The target was a glutaredoxin from Euryarchaeota.

Target sequence: MSLKDEMDFELRHVDGEIETDAVLFALSTCGWCKQTRMYLEMEEISYDYVYVDLTEGEEREKILAVLDKYNPDQSFPTLVLNDGKDVILGFEEEEIEAAVARA

Starting minibinder sequence: GGENMSKKEIEELFRLILPLMMEFVNGDLDEEKAKKVMEKAPPDIREVLEKMLKLYQSKDYSPEDIEDIFDELVEKLKELKRR

Folding the sequences together gives this model.
């Protein structure tokens, strides 16, 4: 079962030449989240994302439940990839590069 | 002058833009740093950065405005990298 099968909510997809299963949990008001997105897109790394602060109700609860599984502190950004084996907290270029190399 | 930037120059520009984007989102943009980066940027990227600075100075912009700047900036940077 892939990482995306756990995501019973809508995600925004961004294409990239380097295809990954990365999912970015973010806030629309978070500067580090924007830096993470800008880095991923400039490096042509595909990913999906959701702005949790722009969701509500049952959808938000589903998102937070999945986020809690990978990052109990529920901090942002949280990037999950490689079927959930790699979880990157904050804007961390070296960690992203290493995880993508394992993909 | 030169329209053609080396790969190293493009990477340096990207490294200057990353913190500006974070600052813009956070509402604490360093305007003098932004103007200096604009001077180094090619015309199409400079135009996006000028829009960002004007939006910031107006103090009347939305999360959607921020996303539009982000999308334009990434698009132009990727185009520059591919040249």
């Amino acid at each position: 079962m892939s990482l995306k099968d756990e995501m019973d909510f809508e995600l925004r997809h961004v294409d990239g030449e380097i295809e990954t299963d990365a999912v970015l949990f973010a806030l629309s008001t978070c500067g580090w989240c924007k830096q993470t997105r800008m880095y991923l897109e400039m490096e042509e790394i595909s990913y999906d994302y959701v702005y949790v602060d722009l969701t509500e109700g049952e959808e938000r609860e589903k998102i937070l439940a999945v986020l809690d599984k990978y990052n109990p502190d529920q901090s942002f950004p949280t990037l999950v990839l490689n079927d959930g084996k790699d979880v990157i907290l904050g804007f961390e270029e070296e960690e992203i590069e290493a995880a993508v190399a394992r993909a | 002058g030169g329209e053609n930037m080396s790969k190293k120059e493009i990477e340096e520009l990207f490294r200057l833009i990353l913190p500006l984007m974070m600052e813009f989102v956070n509402g604490d943009l360093d305007e003098e740093k932004a103007k200096k980066v604009m001077e180094k940027a090619p015309p199409d990227i400079r135009e996006v950065l000028e829009k960002m600075l004007k939006l910031y100075q107006s103090k009347d912009y939305s999360p959607e405005d921020i996303e539009d700047i982000f999308d334009e900036l990434v698009e132009k940077l990727k185009e520059l990298k591919r040249r």

All structures and binding outcomes described here were computed, and none was measured.

In the first design, F14V in the binder greatly weakened predicted binding to the target. F14, on the binder's first helix, had rested against target M38, Y39 and M42, whereas valine only grazed M38. The binder also lost the salt bridge from R15 to target E93, the backbone hydrogen bond from L18 to target Q35, and the contact of M21 with target M38. A new salt bridge from binder D71 to target R37 did not compensate. Valine was probably too short to cover this hydrophobic patch.

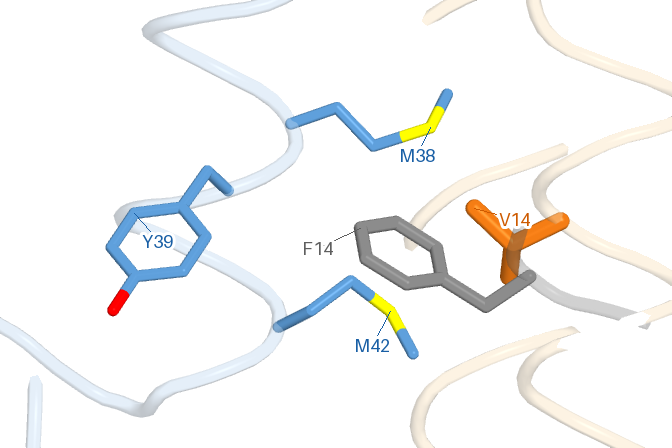
F14V beside target M38, Y39 and M42, with the old side chain in gray, the new one in orange and the target's residues in blue. Throughout, dashed lines are the polar contacts of just the one model drawn; only those that persist from model to model count as bonds in the text.

L18R/F70W sharply weakened modelled binding. In the parent, still the starting design, L18 lay against target Q35, M38 and F91, while F70, on the fourth helix, met target K34, R37, M38 and E41. The double mutant could not be placed reliably on the target. A charge in a largely nonpolar site or an oversized ring might have been responsible, but the two effects could not be separated.

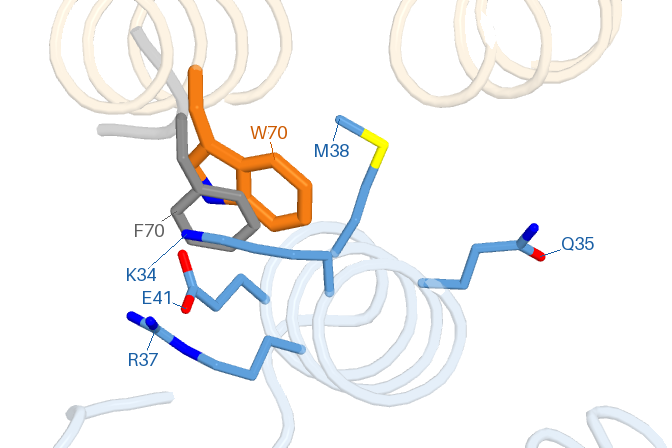
F70W with target K34, Q35, R37, M38 and E41.

Carrying F14M, the design was predicted to be a much weaker binder than the parent. Methionine reached target M38 and M42 but missed Y39, and binder R15, L18 and M21 lost the same interactions as with valine. Binder L77 gained contact with target M38, and binder K81 with target M42 and E43, to little avail. A flexible hydrophobic chain seemed a poor substitute for the broad aromatic ring.

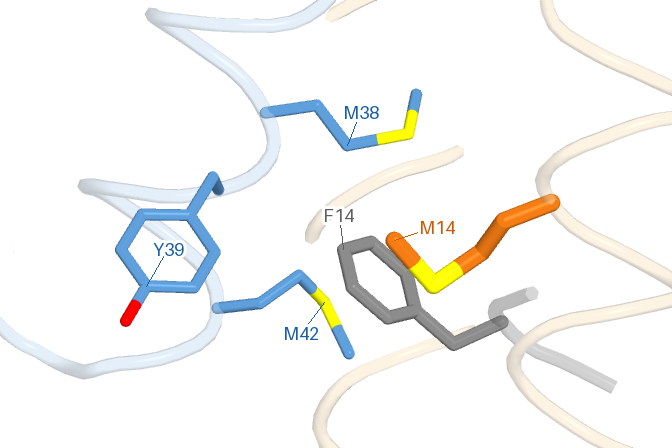
F14M with target M38, Y39 and M42.

The main computed effect of V25M was a far weaker interaction with the target. Like valine, methionine at this first-helix position touched target T29, C30, G31 and K34, so the local contacts did not explain the result. Elsewhere, binder D71 paired with target R37, but the L18 hydrogen bond, the M21 contact and the salt bridge from binder K78 to target E44 disappeared. The longer side chain may have disturbed the seating of the binder.

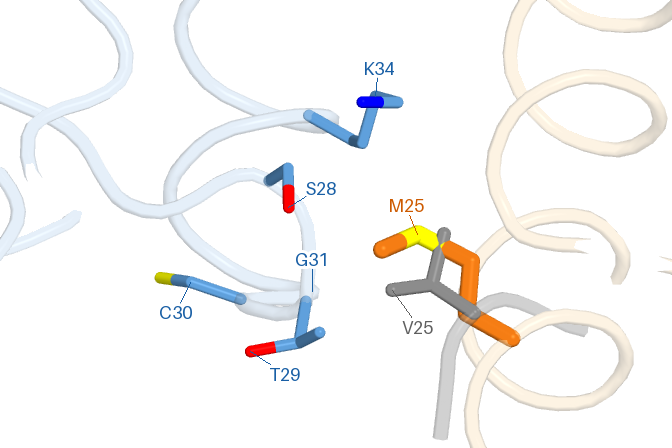
V25M with target S28, T29, C30, G31 and K34.

I17A was expected to weaken the complex substantially. Isoleucine, in the first helix, had pressed against target M38, which alanine scarcely reached, and the hydrogen bond from binder L18 to target Q35 was also lost. The truncation plausibly left a gap in the hydrophobic enclosure of M38, and may also have deprived the binder's own core of support.

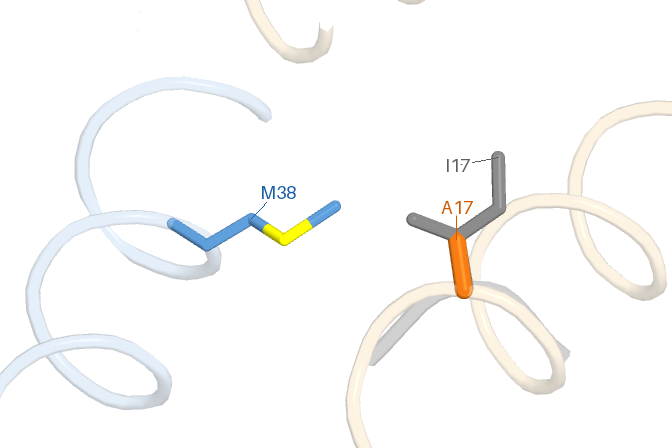
I17A next to target M38.

The L18F/M21G variant was predicted to bind far less avidly than the parent. F18 retained target M38 but gave up Q35 and F91, and G21 lacked the side chain with which methionine had reached M38. Contacts of binder F14, R15 and V25 with target Y39, E93 and T29, respectively, also vanished. Either a poorly fitting ring or a helix loosened by glycine could have contributed.

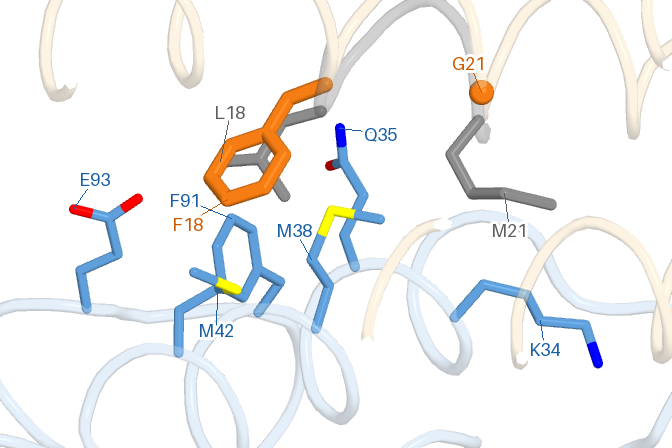
L18F/M21G with target K34, Q35, M38, M42, F91 and E93.

F70P in the binder markedly weakened predicted binding. Proline stayed in contact with target K34 and M38 but no longer reached R37 or E41, while binder D71 formed a salt bridge with target K34. Proline cannot donate a backbone hydrogen bond, so distortion of the fourth helix was a plausible cause.

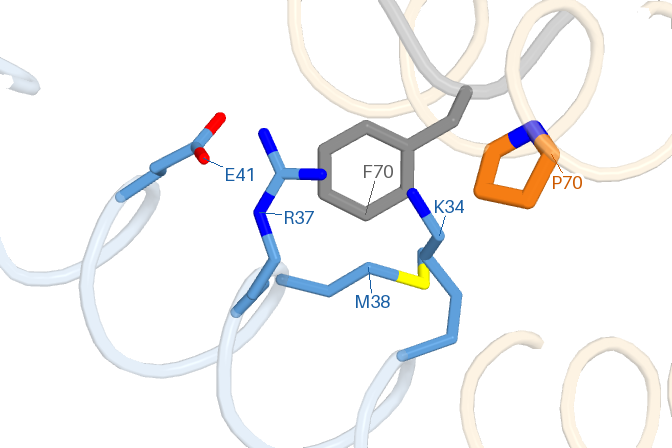
F70P with target K34, R37, M38 and E41.

F14K/E67A severely impaired modelled binding, and no dependable arrangement of the complex emerged. Binder E67, in the fourth helix, had formed salt bridges with target K34 and R37 and a hydrogen bond with target Y51, none of which alanine could provide. Lysine meanwhile replaced the ring at position 14 with a charge. Both mutations looked unfavorable chemically, though their shares of the loss were unresolved.

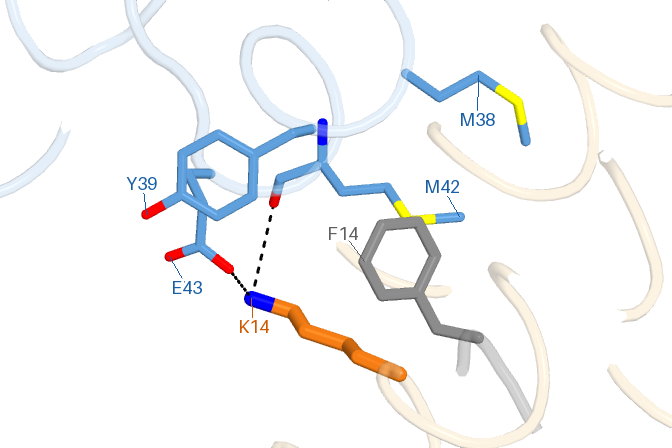
F14K with target M38, Y39, M42 and E43.

With F70L, the binder was predicted to be about as strong as the parent, which was retained. Leucine touched target K34 and M38 but not R37 or E41. Binder D71 gained a salt bridge to target R37, and binder V25 lost target T29. Position 70 therefore did not require an aromatic ring. Since proline had touched the same residues, its penalty more likely came from its effect on the backbone or its smaller bulk.

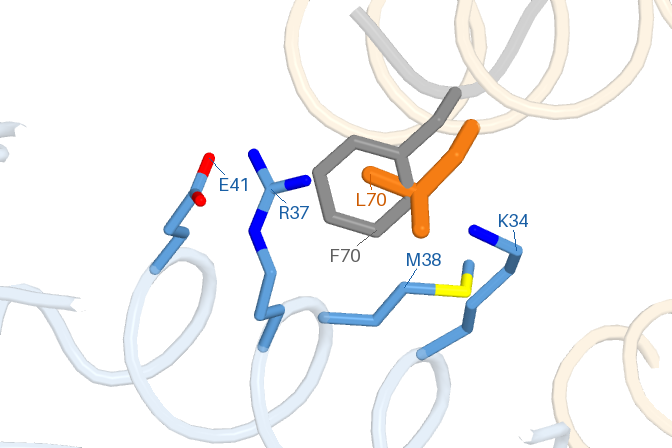
F70L with target K34, R37, M38 and E41.

The notable feature of E47K was that it left the predicted interaction essentially alone. Position 47 lay in the binder's third helix, where neither glutamate nor lysine made lasting contact with the target. The charge reversal was presumably too remote to matter, and it was not carried forward.

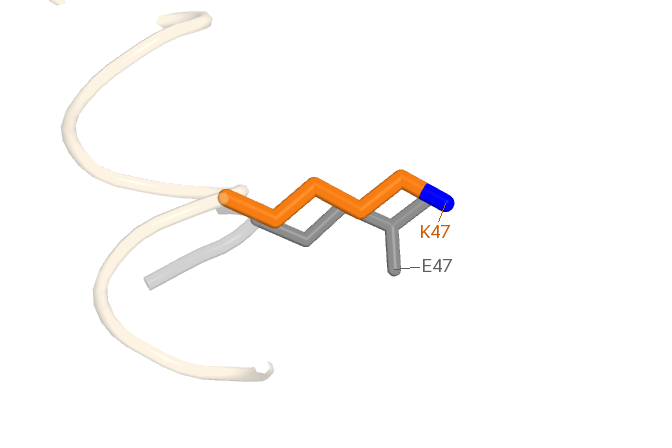
E47K, with no target residue near enough to be drawn.

M22R/F70Y was expected to leave the strength of the complex about unchanged. R22, in the first helix, preserved methionine's contacts with target G31, W32 and Q35 and added a hydrogen bond to Q35. Y70 kept the neighbors of phenylalanine while hydrogen bonding to target E41 and the backbone of R37 and M38. Binder M21 gained target K34, and L18 lost its hydrogen bond. The new polar bonds may only have repaid the cost of shedding water, or the mutations may have offset each other. Neither was kept.

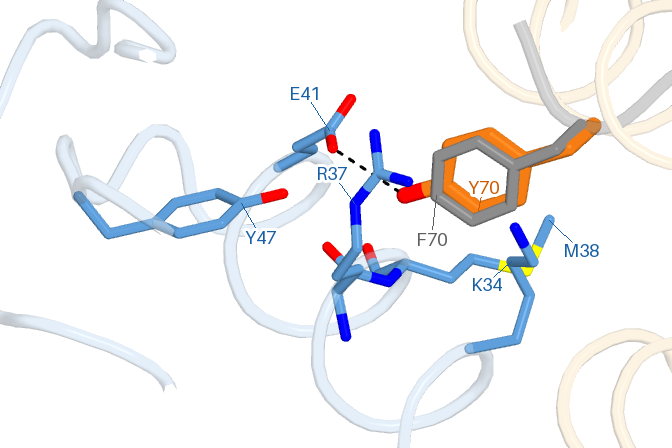
F70Y with target K34, R37, M38, E41 and Y47.

The F14T variant was likely, by prediction, to bind much less avidly than the parent. Threonine touched target M38 but neither Y39 nor M42. As with valine, binder R15, L18 and M21 lost interactions while binder D71 paired with target R37. The resemblance suggested that the missing ring mattered more than the added hydroxyl.

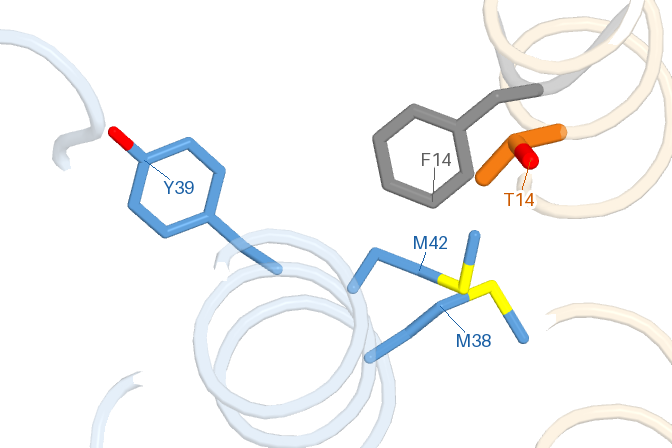
F14T with target M38, Y39 and M42.

F70Y/V74F in the binder greatly reduced predicted binding, and the binder shifted on the target. V74, a helical turn beyond position 70, had touched only target M38. F74 took over the site formed by target K34, R37, M38 and E41, leaving Y70 against K34 and hydrogen bonded to Q35. Binder L77 and K81 found new contacts, but binder F14, M21 and M22 lost target Y39, M38 and G31, respectively. Because tyrosine had been tolerated alongside M22R, crowding by F74, alone or with Y70, was the likelier explanation.

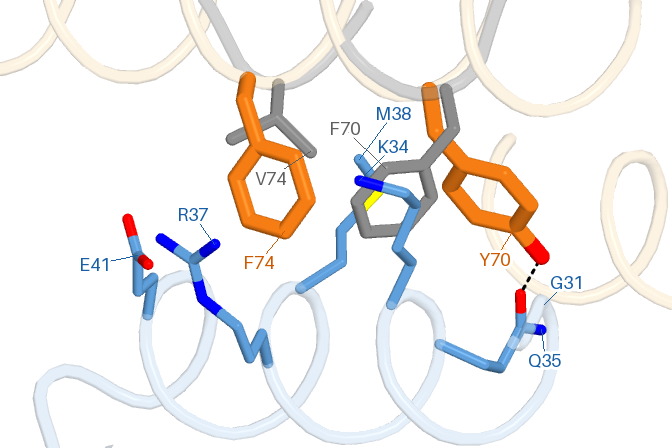
F70Y/V74F, with the old binder laid onto the new pose, beside target G31, K34, Q35, R37, M38 and E41.

F70E drastically weakened computed binding, and the binder's position on the target became uncertain. Although target K34 and R37 offered positive charge, the site also contained M38 and the acidic E41. Glutamate probably covered the methionine poorly while bringing like charges together.

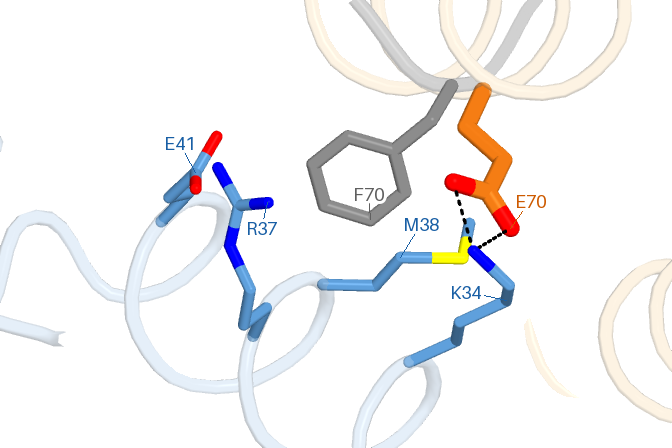
F70E with target K34, R37, M38 and E41.

Carrying F14I/L77F, the design was predicted to be a far weaker binder than the parent. I14 met target M38 and M42 but not Y39, while F77, in the fourth helix, touched target M42 as leucine had. The losses at binder R15, L18 and M21 recurred, along with the salt bridge from binder D71 to target R37. This pattern pointed to position 14, although L77F was never tested alone.

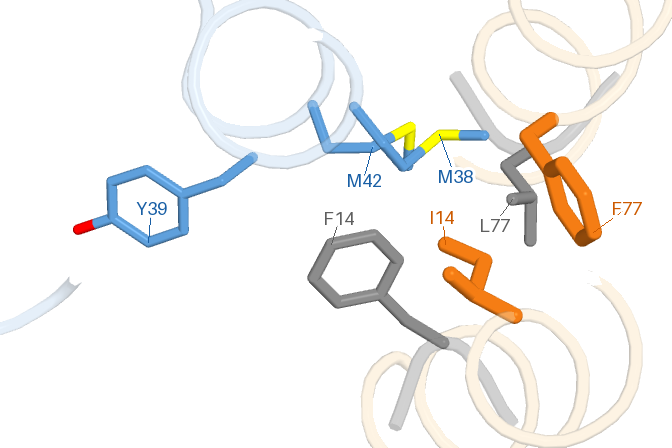
F14I/L77F with target M38, Y39 and M42.

The effect of F70H was to strengthen the predicted interaction, and this design became the parent. Histidine maintained the contacts with target K34, R37, M38 and E41 and added hydrogen bonds to K34 and E41. Binder M21 also reached target K34, although binder D71 came close to the like charge of target E41. The compact imidazole ring, able both to donate and to accept hydrogen bonds, appeared to suit a site where opposite charges bordered a methionine.

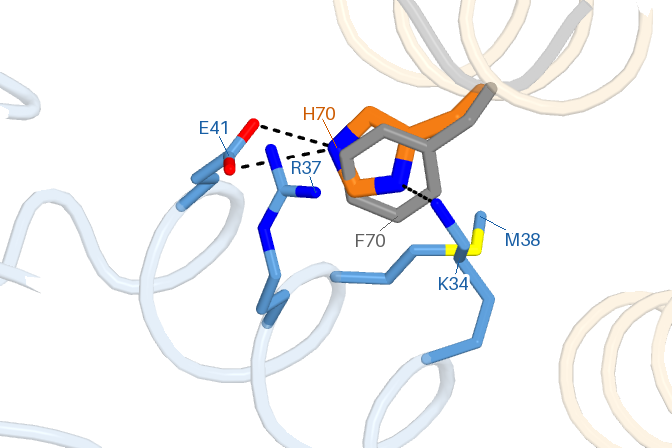
F70H with target K34, R37, M38 and E41.

M22G/V74I, added to the F70H parent, was expected to strengthen the complex further, and both mutations were kept. I74 extended valine's contact with target M38 to E41 and M42. G22 lost target W32 and only brushed G31 and Q35. The hydrogen bond from binder L18 to target Q35 disappeared too, suggesting that it was dispensable. Isoleucine may have filled space without the crowding seen with phenylalanine, but neither mutation could be credited alone.

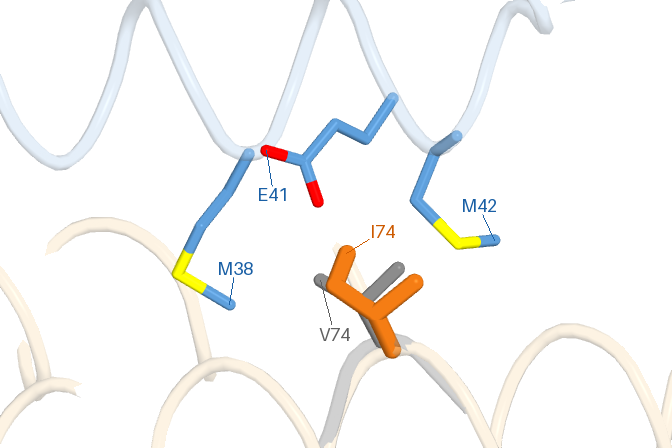
V74I with target M38, E41 and M42.

The best design overall was M22G/F70H/V74I, which had a confidently modelled interface and was predicted to bind far better than the starting design.

Final sequence: GGENMSKKEIEELFRLILPLMGEFVNGDLDEEKAKKVMEKAPPDIREVLEKMLKLYQSKDYSPEDIEDIHDELIEKLKELKRR

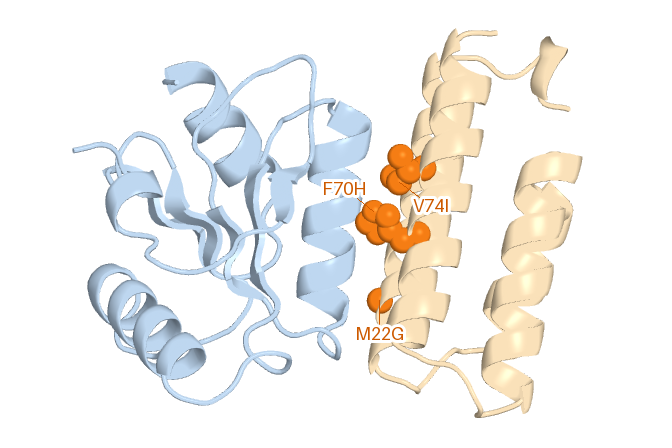
The whole final complex, with the target in pale blue, the binder in pale orange and the side chains that differ from the start as orange spheres.

Taken together, the predictions favored a binder whose first and fourth helices enclosed the hydrophobic patch around target M38, Y39 and M42. They favored phenylalanine at binder position 14, the only residue tried there that was seen to reach Y39, along with isoleucine at 17 and a compact valine at 25. Binder L18 and M21, which contacted M38, and E67, which paired with target K34 and R37, also appeared worth preserving, though each was changed only alongside another mutation. Histidine was preferred at position 70, where it bridged target K34 and E41, while leucine was tolerated. Isoleucine at 74 was favored in combination with glycine at 22, a position that did not seem to need a large side chain. The predictions argued against replacing F14, shortening I17, lengthening V25, placing proline or glutamate at 70, and combining large rings at 70 and 74.